# Fitting a minibinder to dihydroneopterin aldolase

The surface we are looking at belongs to 7,8-dihydroneopterin aldolase from Thermomonas hydrothermalis. The binder covered a patch made of two helical stretches, a piece of strand and the adjoining loops.

The target sequence: MTDVVFIEGLCLDAVIGVHAHERLAPQPLRLDIRMQFDTRRAAASDALSDALDYDAVARRLAEYVASTRFALVETLAERCAALILDEFGAERVQLRLAKPTALKSAAAVGVEIARARRSS

The starting binder, 90 residues long: DEELEEAAEAFLERAREYRSRGDEENFRLILIRLVNALGSEAALPDFMKALEAYVKAKEGDEEATREFKRLRRELVEKYYKPREAELKRQ

At the outset, binder helix 1 lay against the target's L24, A25 and P26 and made polar contacts with its D13. Helix 2 reached across to the target's A62, E63 and A66, while helix 4 approached L24. All structures and binding effects here are model predictions, and experiments might show otherwise.

Each variant was made from the best design so far, which I'll call the baseline, and its substitutions were kept only if it improved on that baseline.

## 1. Positions 7, 10 and 25

We began with A7->E + A10->V + E25->D on the binder, and predicted binding fell far below the baseline. In helix 1, A7 had rested against the target's L24 and A10 against its P26, while E25 in helix 2 had no lasting contact. A charge beside leucine, or a branched side chain beside proline, may have fitted poorly. The variant could not be placed reliably, so that remains a guess, and the starting design stayed.

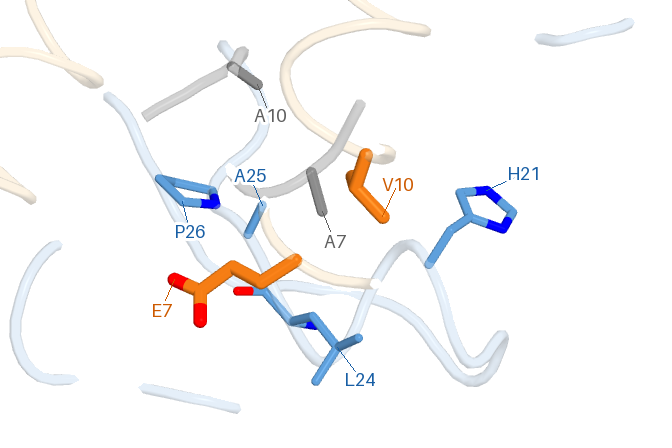
A7->E + A10->V near the target's L24, A25 and P26, with old side chains gray, new ones orange and target residues blue. Throughout, dashed lines are the polar contacts of just the one model drawn; a bond that most other predictions lack is treated as absent in the text.

## 2. Positions 10, 25 and 36

Next came A10->K + E25->F + N36->R, probably plainly tighter than the baseline. The binder's F25 now lay against R59, A62 and E63 on a target helix, and K10 reached the target's A25 as well as P26. R36 hydrogen-bonded to the backbone of target S67, replacing the asparagine's contacts with S67, T68 and R69. Elsewhere, binder L87 met target R23, and binder R28 lost its salt bridge to E63.

An aromatic ring can cover both an alanine and the carbon stems of charged residues, which makes F25 an attractive explanation, though it was not tested alone. All three substitutions entered the baseline.

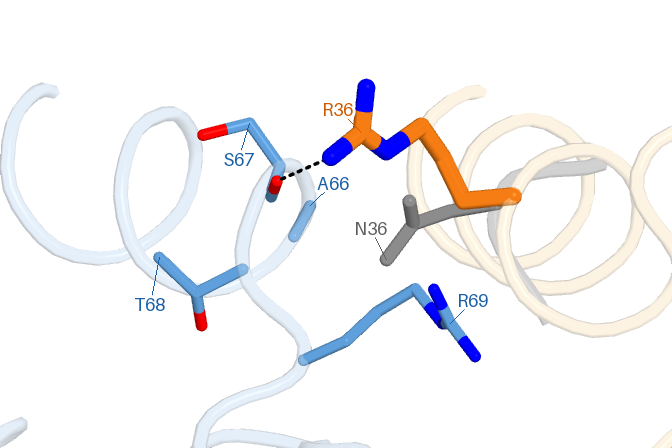
N36->R beside the target's A66, S67, T68 and R69.

## 3. Positions 33 and 84

Under R33->M + E84->Y, interaction with the target was predicted to be strongly favoured. In the baseline, R33 in helix 2 had hydrogen-bonded to the target backbone at V65, A66 and T68. Methionine gave up those bonds and settled among the target's D13, A14, P26 and A66, while binder I30 lost touch with P26. In helix 4, E84 had only grazed target L24, whereas tyrosine covered both A20 and L24.

Both changes put uncharged, largely nonpolar side chains on largely nonpolar surface, which plausibly explains the gain. They share the credit, and both were carried forward.

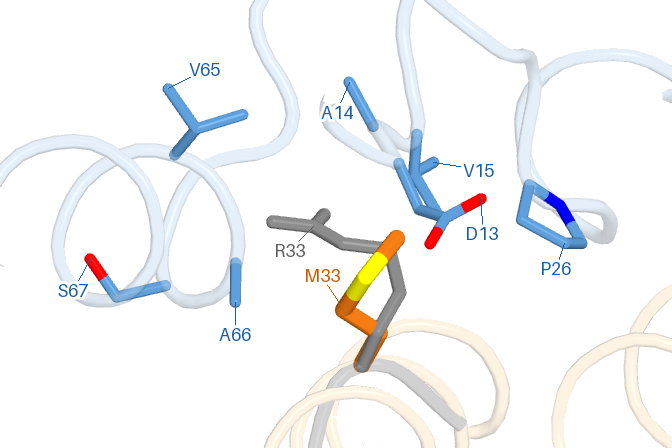
R33->M among the target's D13, A14, P26 and A66.

## 4. Positions 37 and 80

The A37->I + Y80->I variant was built from this new baseline, and it was predicted to be the weaker binder. I37 in helix 2 made firmer contact with the target's V15 and L24 than alanine had, and binder M33 also reached V15. In helix 4, however, I80 only brushed L24, where tyrosine had sat against it. The lost ring may have outweighed the additions, or isoleucine may have crowded position 37. Neither was kept.

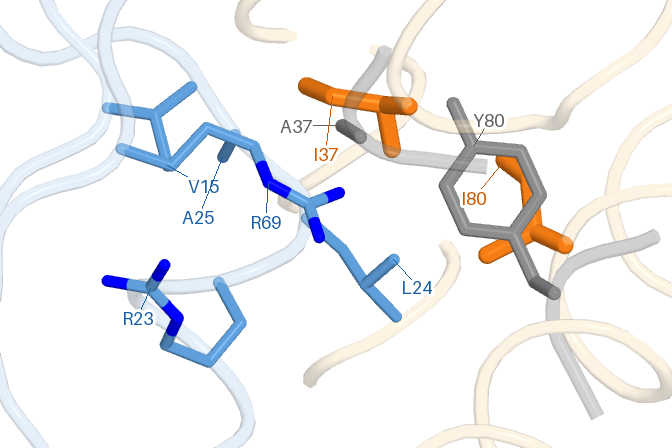
A37->I + Y80->I around the target's V15, R23 and L24.

## 5. Positions 11, 25 and 80

With F11->H + F25->K + Y80->E on the binder, predicted binding dropped sharply. These aromatic residues had each covered a different spot on the target: F11 at A25 and P26, F25 at R59, A62 and E63, and Y80 at L24. Making all of them more polar presumably removed too much hydrophobic contact. No dependable complex emerged to check this against, and the baseline stood.

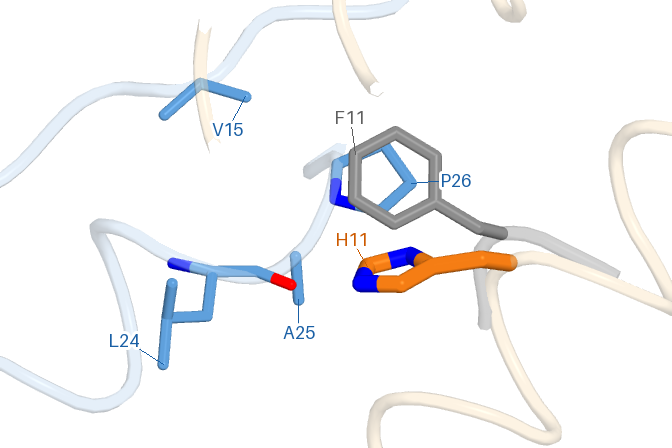
F11->H near the target's A25 and P26, with the variant laid onto the earlier design's pose.

## 6. Positions 7, 14 and 29

Then we had A7->L + R14->E + L29->W, probably much looser than the baseline. The binder's R14 had formed a salt bridge with target D13, so glutamate would put acid beside acid. The other substitutions added bulk where A7 met target L24 and where L29 met A62, E63 and A66. Charge repulsion is a reasonable suspect, but the variant's placement was too uncertain to say, and it was dropped.

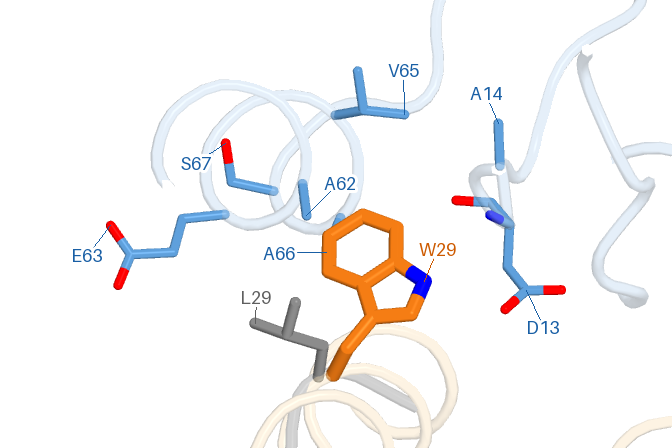
L29->W near the target's A62, E63 and A66, with the variant laid onto the earlier design's pose.

## 7. Positions 10 and 83

Under K10->E + R83->A, interaction with the target was predicted to be essentially unaffected. E10 lay against the target's A25 and P26 just as lysine had, suggesting that the carbon stem mattered more than the charge. In helix 4, A83 lost most of the arginine's contact with target L24, but also removed a positive charge near target R69. Those effects may have cancelled. The baseline kept K10 and R83.

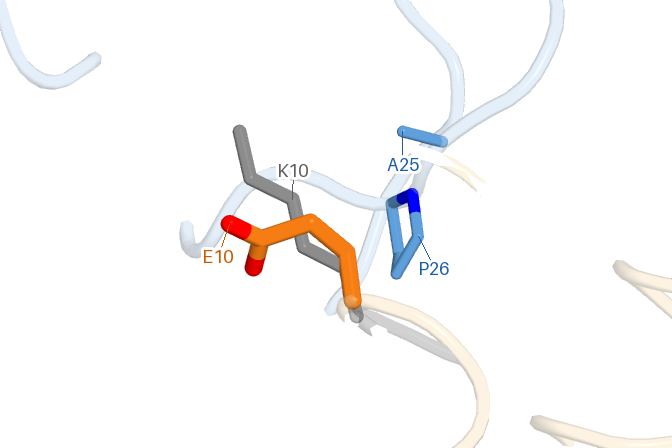
K10->E beside the target's A25 and P26.

## 8. Positions 11, 29 and 80

The F11->I + L29->S + Y80->W variant came from the same baseline and was predicted to bind far more weakly. I11 still met the target's A25 and P26, and W80 still met L24. S29, though, only skimmed A66, abandoning the leucine's contacts with A62 and E63.

The binder's A7 and K10 also lost their contacts, while its I30 and A37 picked up target P26 and L24, respectively. I read this as a shifted fit with poorer coverage of the target helix. Nothing was retained.

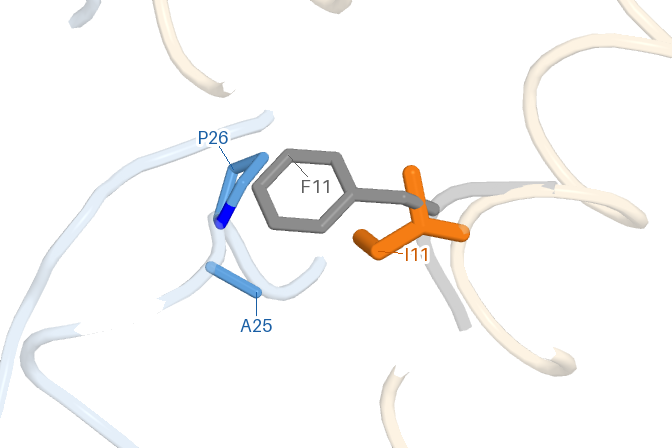
F11->I beside the target's A25 and P26, with the old binder laid onto the new pose.

## 9. Positions 25, 33 and 87

For F25->D + M33->N + L87->E on the binder, predicted binding was plainly down. D25 had no stable partner, and N33 exchanged methionine's broad contact for a hydrogen bond to the backbone of target D13. In helix 4, E87 left target L24 but formed salt bridges with R23 and R69.

Binder I30, I32 and R36 gained contacts too. Apparently none of this repaid the lost nonpolar surface, perhaps because polar groups must shed water to pair up. The baseline remained.

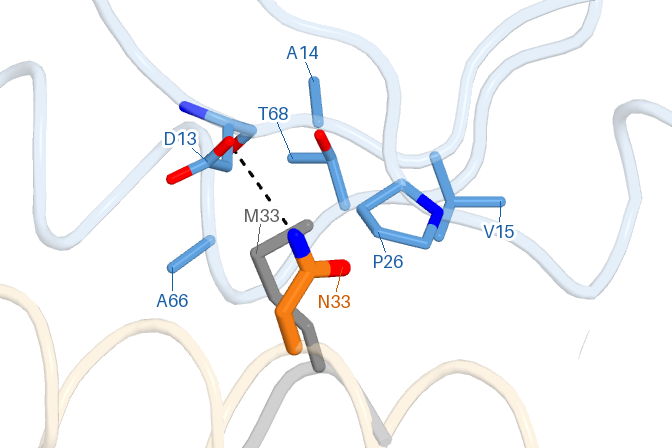
M33->N among the target's D13, A14, P26 and A66.

## 10. Positions 29, 30 and 33

That brings us to L29->F + I30->N + M33->G, probably far looser than the baseline. F29 preserved the leucine's contacts with the target's A62, E63 and A66. But N30 lost the isoleucine's contact with target D13, G33 hardly reached A66, and binder F25 slipped off E63. Glycine likely left a hollow in the interface and may also have destabilized helix 2. This variant was set aside.

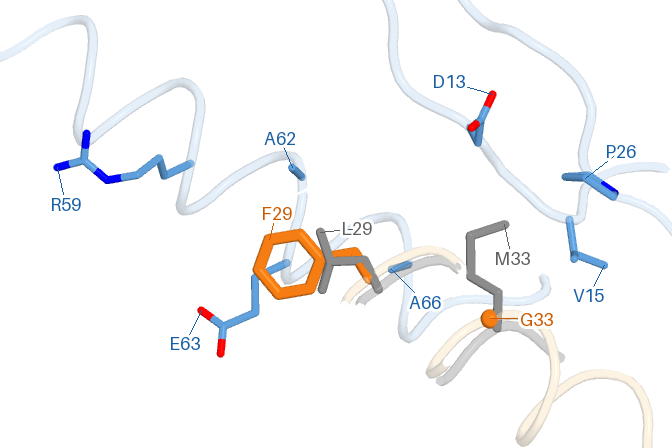
L29->F + M33->G facing the target's D13, P26, A62, E63 and A66.

## 11. Positions 25, 29 and 83

Under F25->I + L29->W + R83->V, interaction with the target was predicted to be disfavoured. W29 retained contact with the target's A62, E63 and A66, and V83 with L24. The clearest loss was at binder position 25, where isoleucine made no steady contact. Being hydrophobic was apparently not enough there, and the ring's reach may have mattered. We stayed with the baseline.

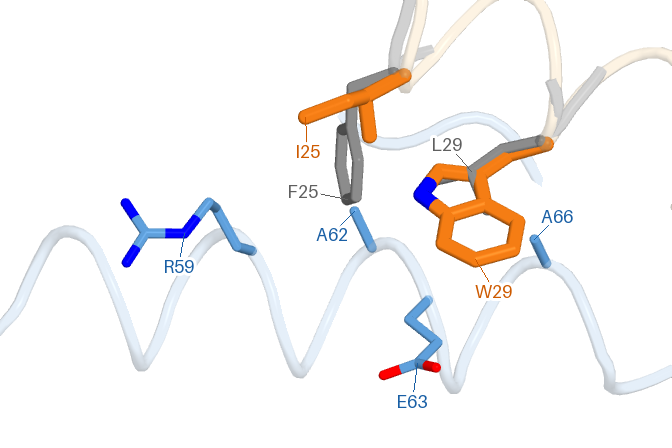
L29->W + F25->I opposite the target's R59, A62, E63 and A66.

## 12. Positions 10, 25 and 37

Built from the baseline, K10->M + F25->Q + A37->F was predicted to be a much weaker binder, with no trustworthy bound arrangement. Methionine could in principle have mimicked lysine's stem beside the target's A25 and P26. Glutamine, however, removed the ring from R59, A62 and E63, and F37 put a large ring where alanine had sat at the edge of the target's V15, R23 and L24. Lost coverage and crowding were both possible, and nothing was kept.

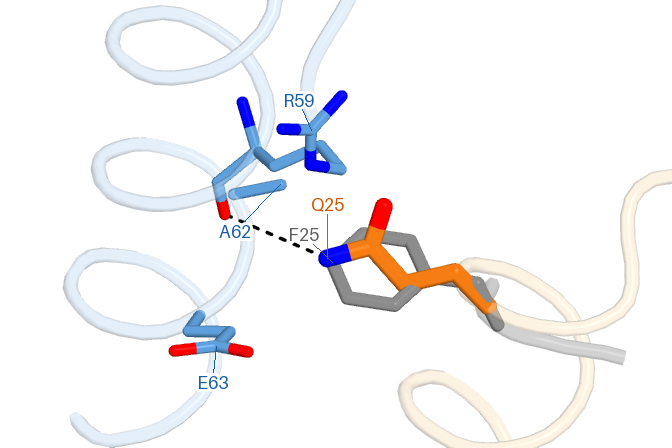
F25->Q near the target's R59, A62 and E63.

## 13. Positions 11, 38 and 87

With F11->H + L38->A + L87->F on the binder, expected binding was far below the baseline. Histidine again offered a more polar ring to the target's A25 and P26, and F87 enlarged a side chain that had rested on R23 and L24. L38 in helix 2 had scarcely met the target, so trimming it may have affected the binder's own core instead. The model could not settle on a complex, leaving the cause open and the baseline unchanged.

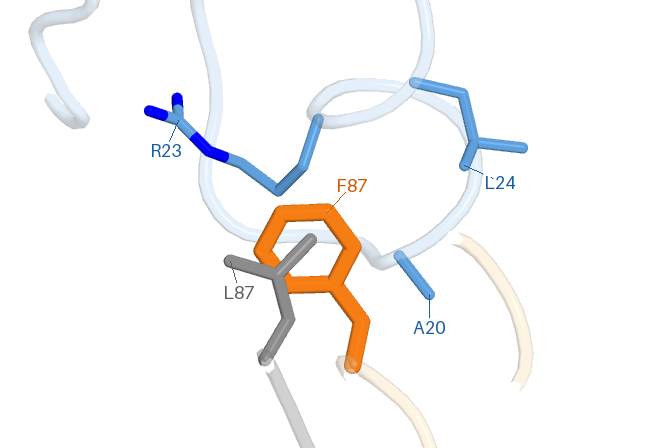
L87->F beside the target's A20, R23 and L24.

## 14. Positions 11, 30 and 37

Now take F11->Y + I30->G + A37->K, probably much looser than the baseline. Tyrosine added a hydroxyl to the ring facing the target's A25 and P26, and glycine removed the side chain that had touched D13. Lysine brought a positive charge close to target R23 and the nonpolar V15 and L24. Any of these could have hurt, and no reliable placement separated them. The variant was discarded.

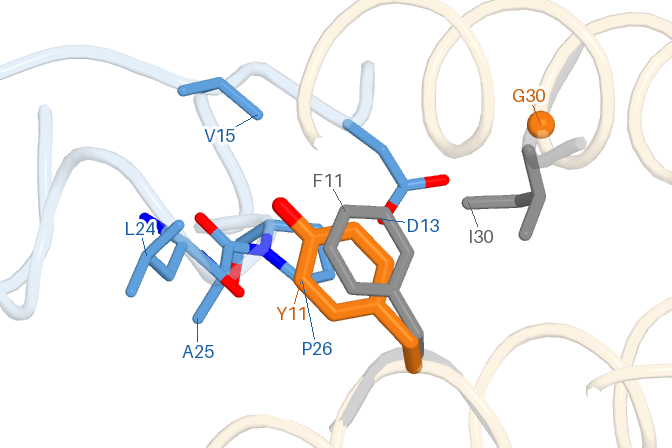
F11->Y + I30->G near the target's D13, A25 and P26, with the variant laid onto the earlier design's pose.

## 15. Positions 14, 25 and 29

Under R14->Y + F25->Q + L29->D, interaction with the target was predicted to be heavily disfavoured. Y14 lay against the target's D13 and P26 but could not supply the salt bridge, and binder I30 lost D13. Q25 traded the ring's contacts for a hydrogen bond to the backbone of target R59. D29 kept only A66 and brought an acid near target E63. The binder seemed to lose charge pairing and hydrophobic cover together, and the baseline held.

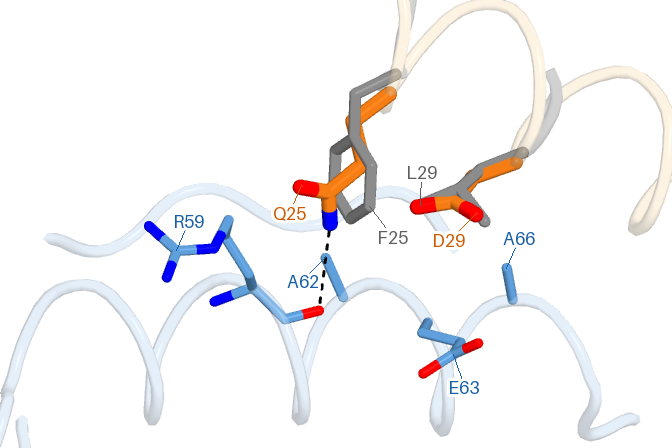
L29->D + F25->Q facing the target's R59, A62, E63 and A66.

## 16. Positions 14, 84 and 87

The R14->I + Y84->H + L87->F variant, also made from the baseline, was predicted to be by far the weaker binder. Isoleucine could not form a salt bridge with target D13. Histidine offered a smaller, more polar ring to the target's A20 and L24, while F87 added bulk by R23 and L24. With no credible bound structure, these were only possible causes, and the substitutions were not kept.

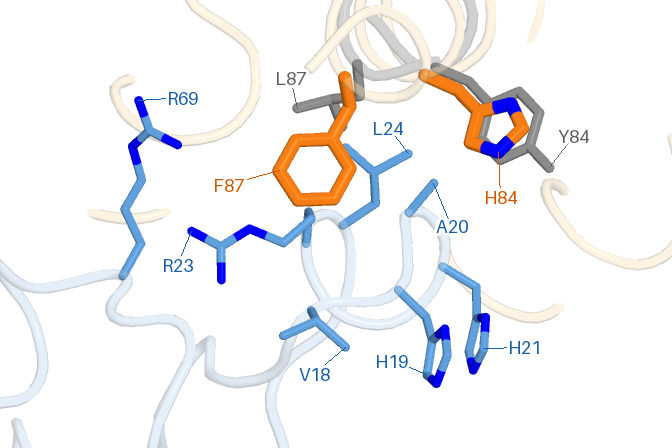
L87->F + Y84->H near the target's A20, R23 and L24, with the variant laid onto the earlier design's pose.

## What this target wants

The best design was variant 3, carrying A10->K + E25->F + R33->M + N36->R + E84->Y. Its interface was modelled with confidence, and it was predicted to bind far better than the start.

The final sequence: DEELEEAAEKFLERAREYRSRGDEFNFRLILIMLVRALGSEAALPDFMKALEAYVKAKEGDEEATREFKRLRRELVEKYYKPRYAELKRQ

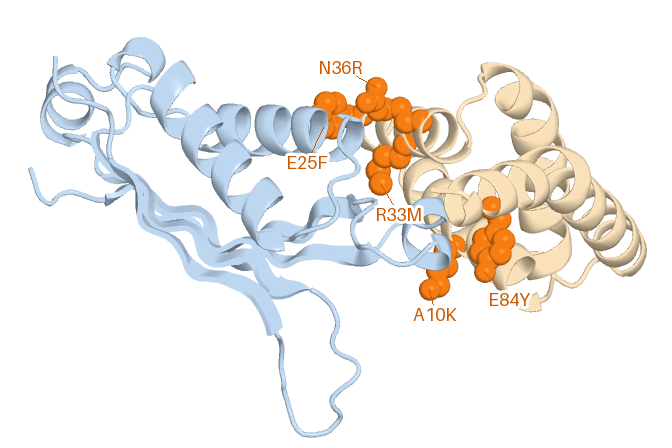
The final complex, with the target pale blue, the binder pale orange and side chains that differ from the start as orange spheres.

Since substitutions always came in groups, take each single-position preference as an inference. The predictions favoured broad nonpolar coverage from binder helix 2: phenylalanine at 25 and leucine at 29 over the target helix around A62, isoleucine at 30 by D13, and methionine at 33 between the target's strand and A66. From helix 4, they favoured tyrosines at 80 and 84 and leucine at 87, gathered around target L24.

In helix 1, they favoured phenylalanine at 11 against the target's A25 and P26, and arginine at 14 paired with D13, which binder Y18 also hydrogen-bonded. Every variant that replaced F11 or R14 was predicted to be far worse. Binder positions 10 and 83 looked more forgiving, at least when changed together.

The predictions argued against small or polar side chains at binder positions 25, 29, 30 and 33, and against trading nonpolar coverage for new hydrogen bonds or salt bridges. Nor did they reward bulk for its own sake, as no variant with a larger residue at 7, 29, 37 or 87 improved on its baseline.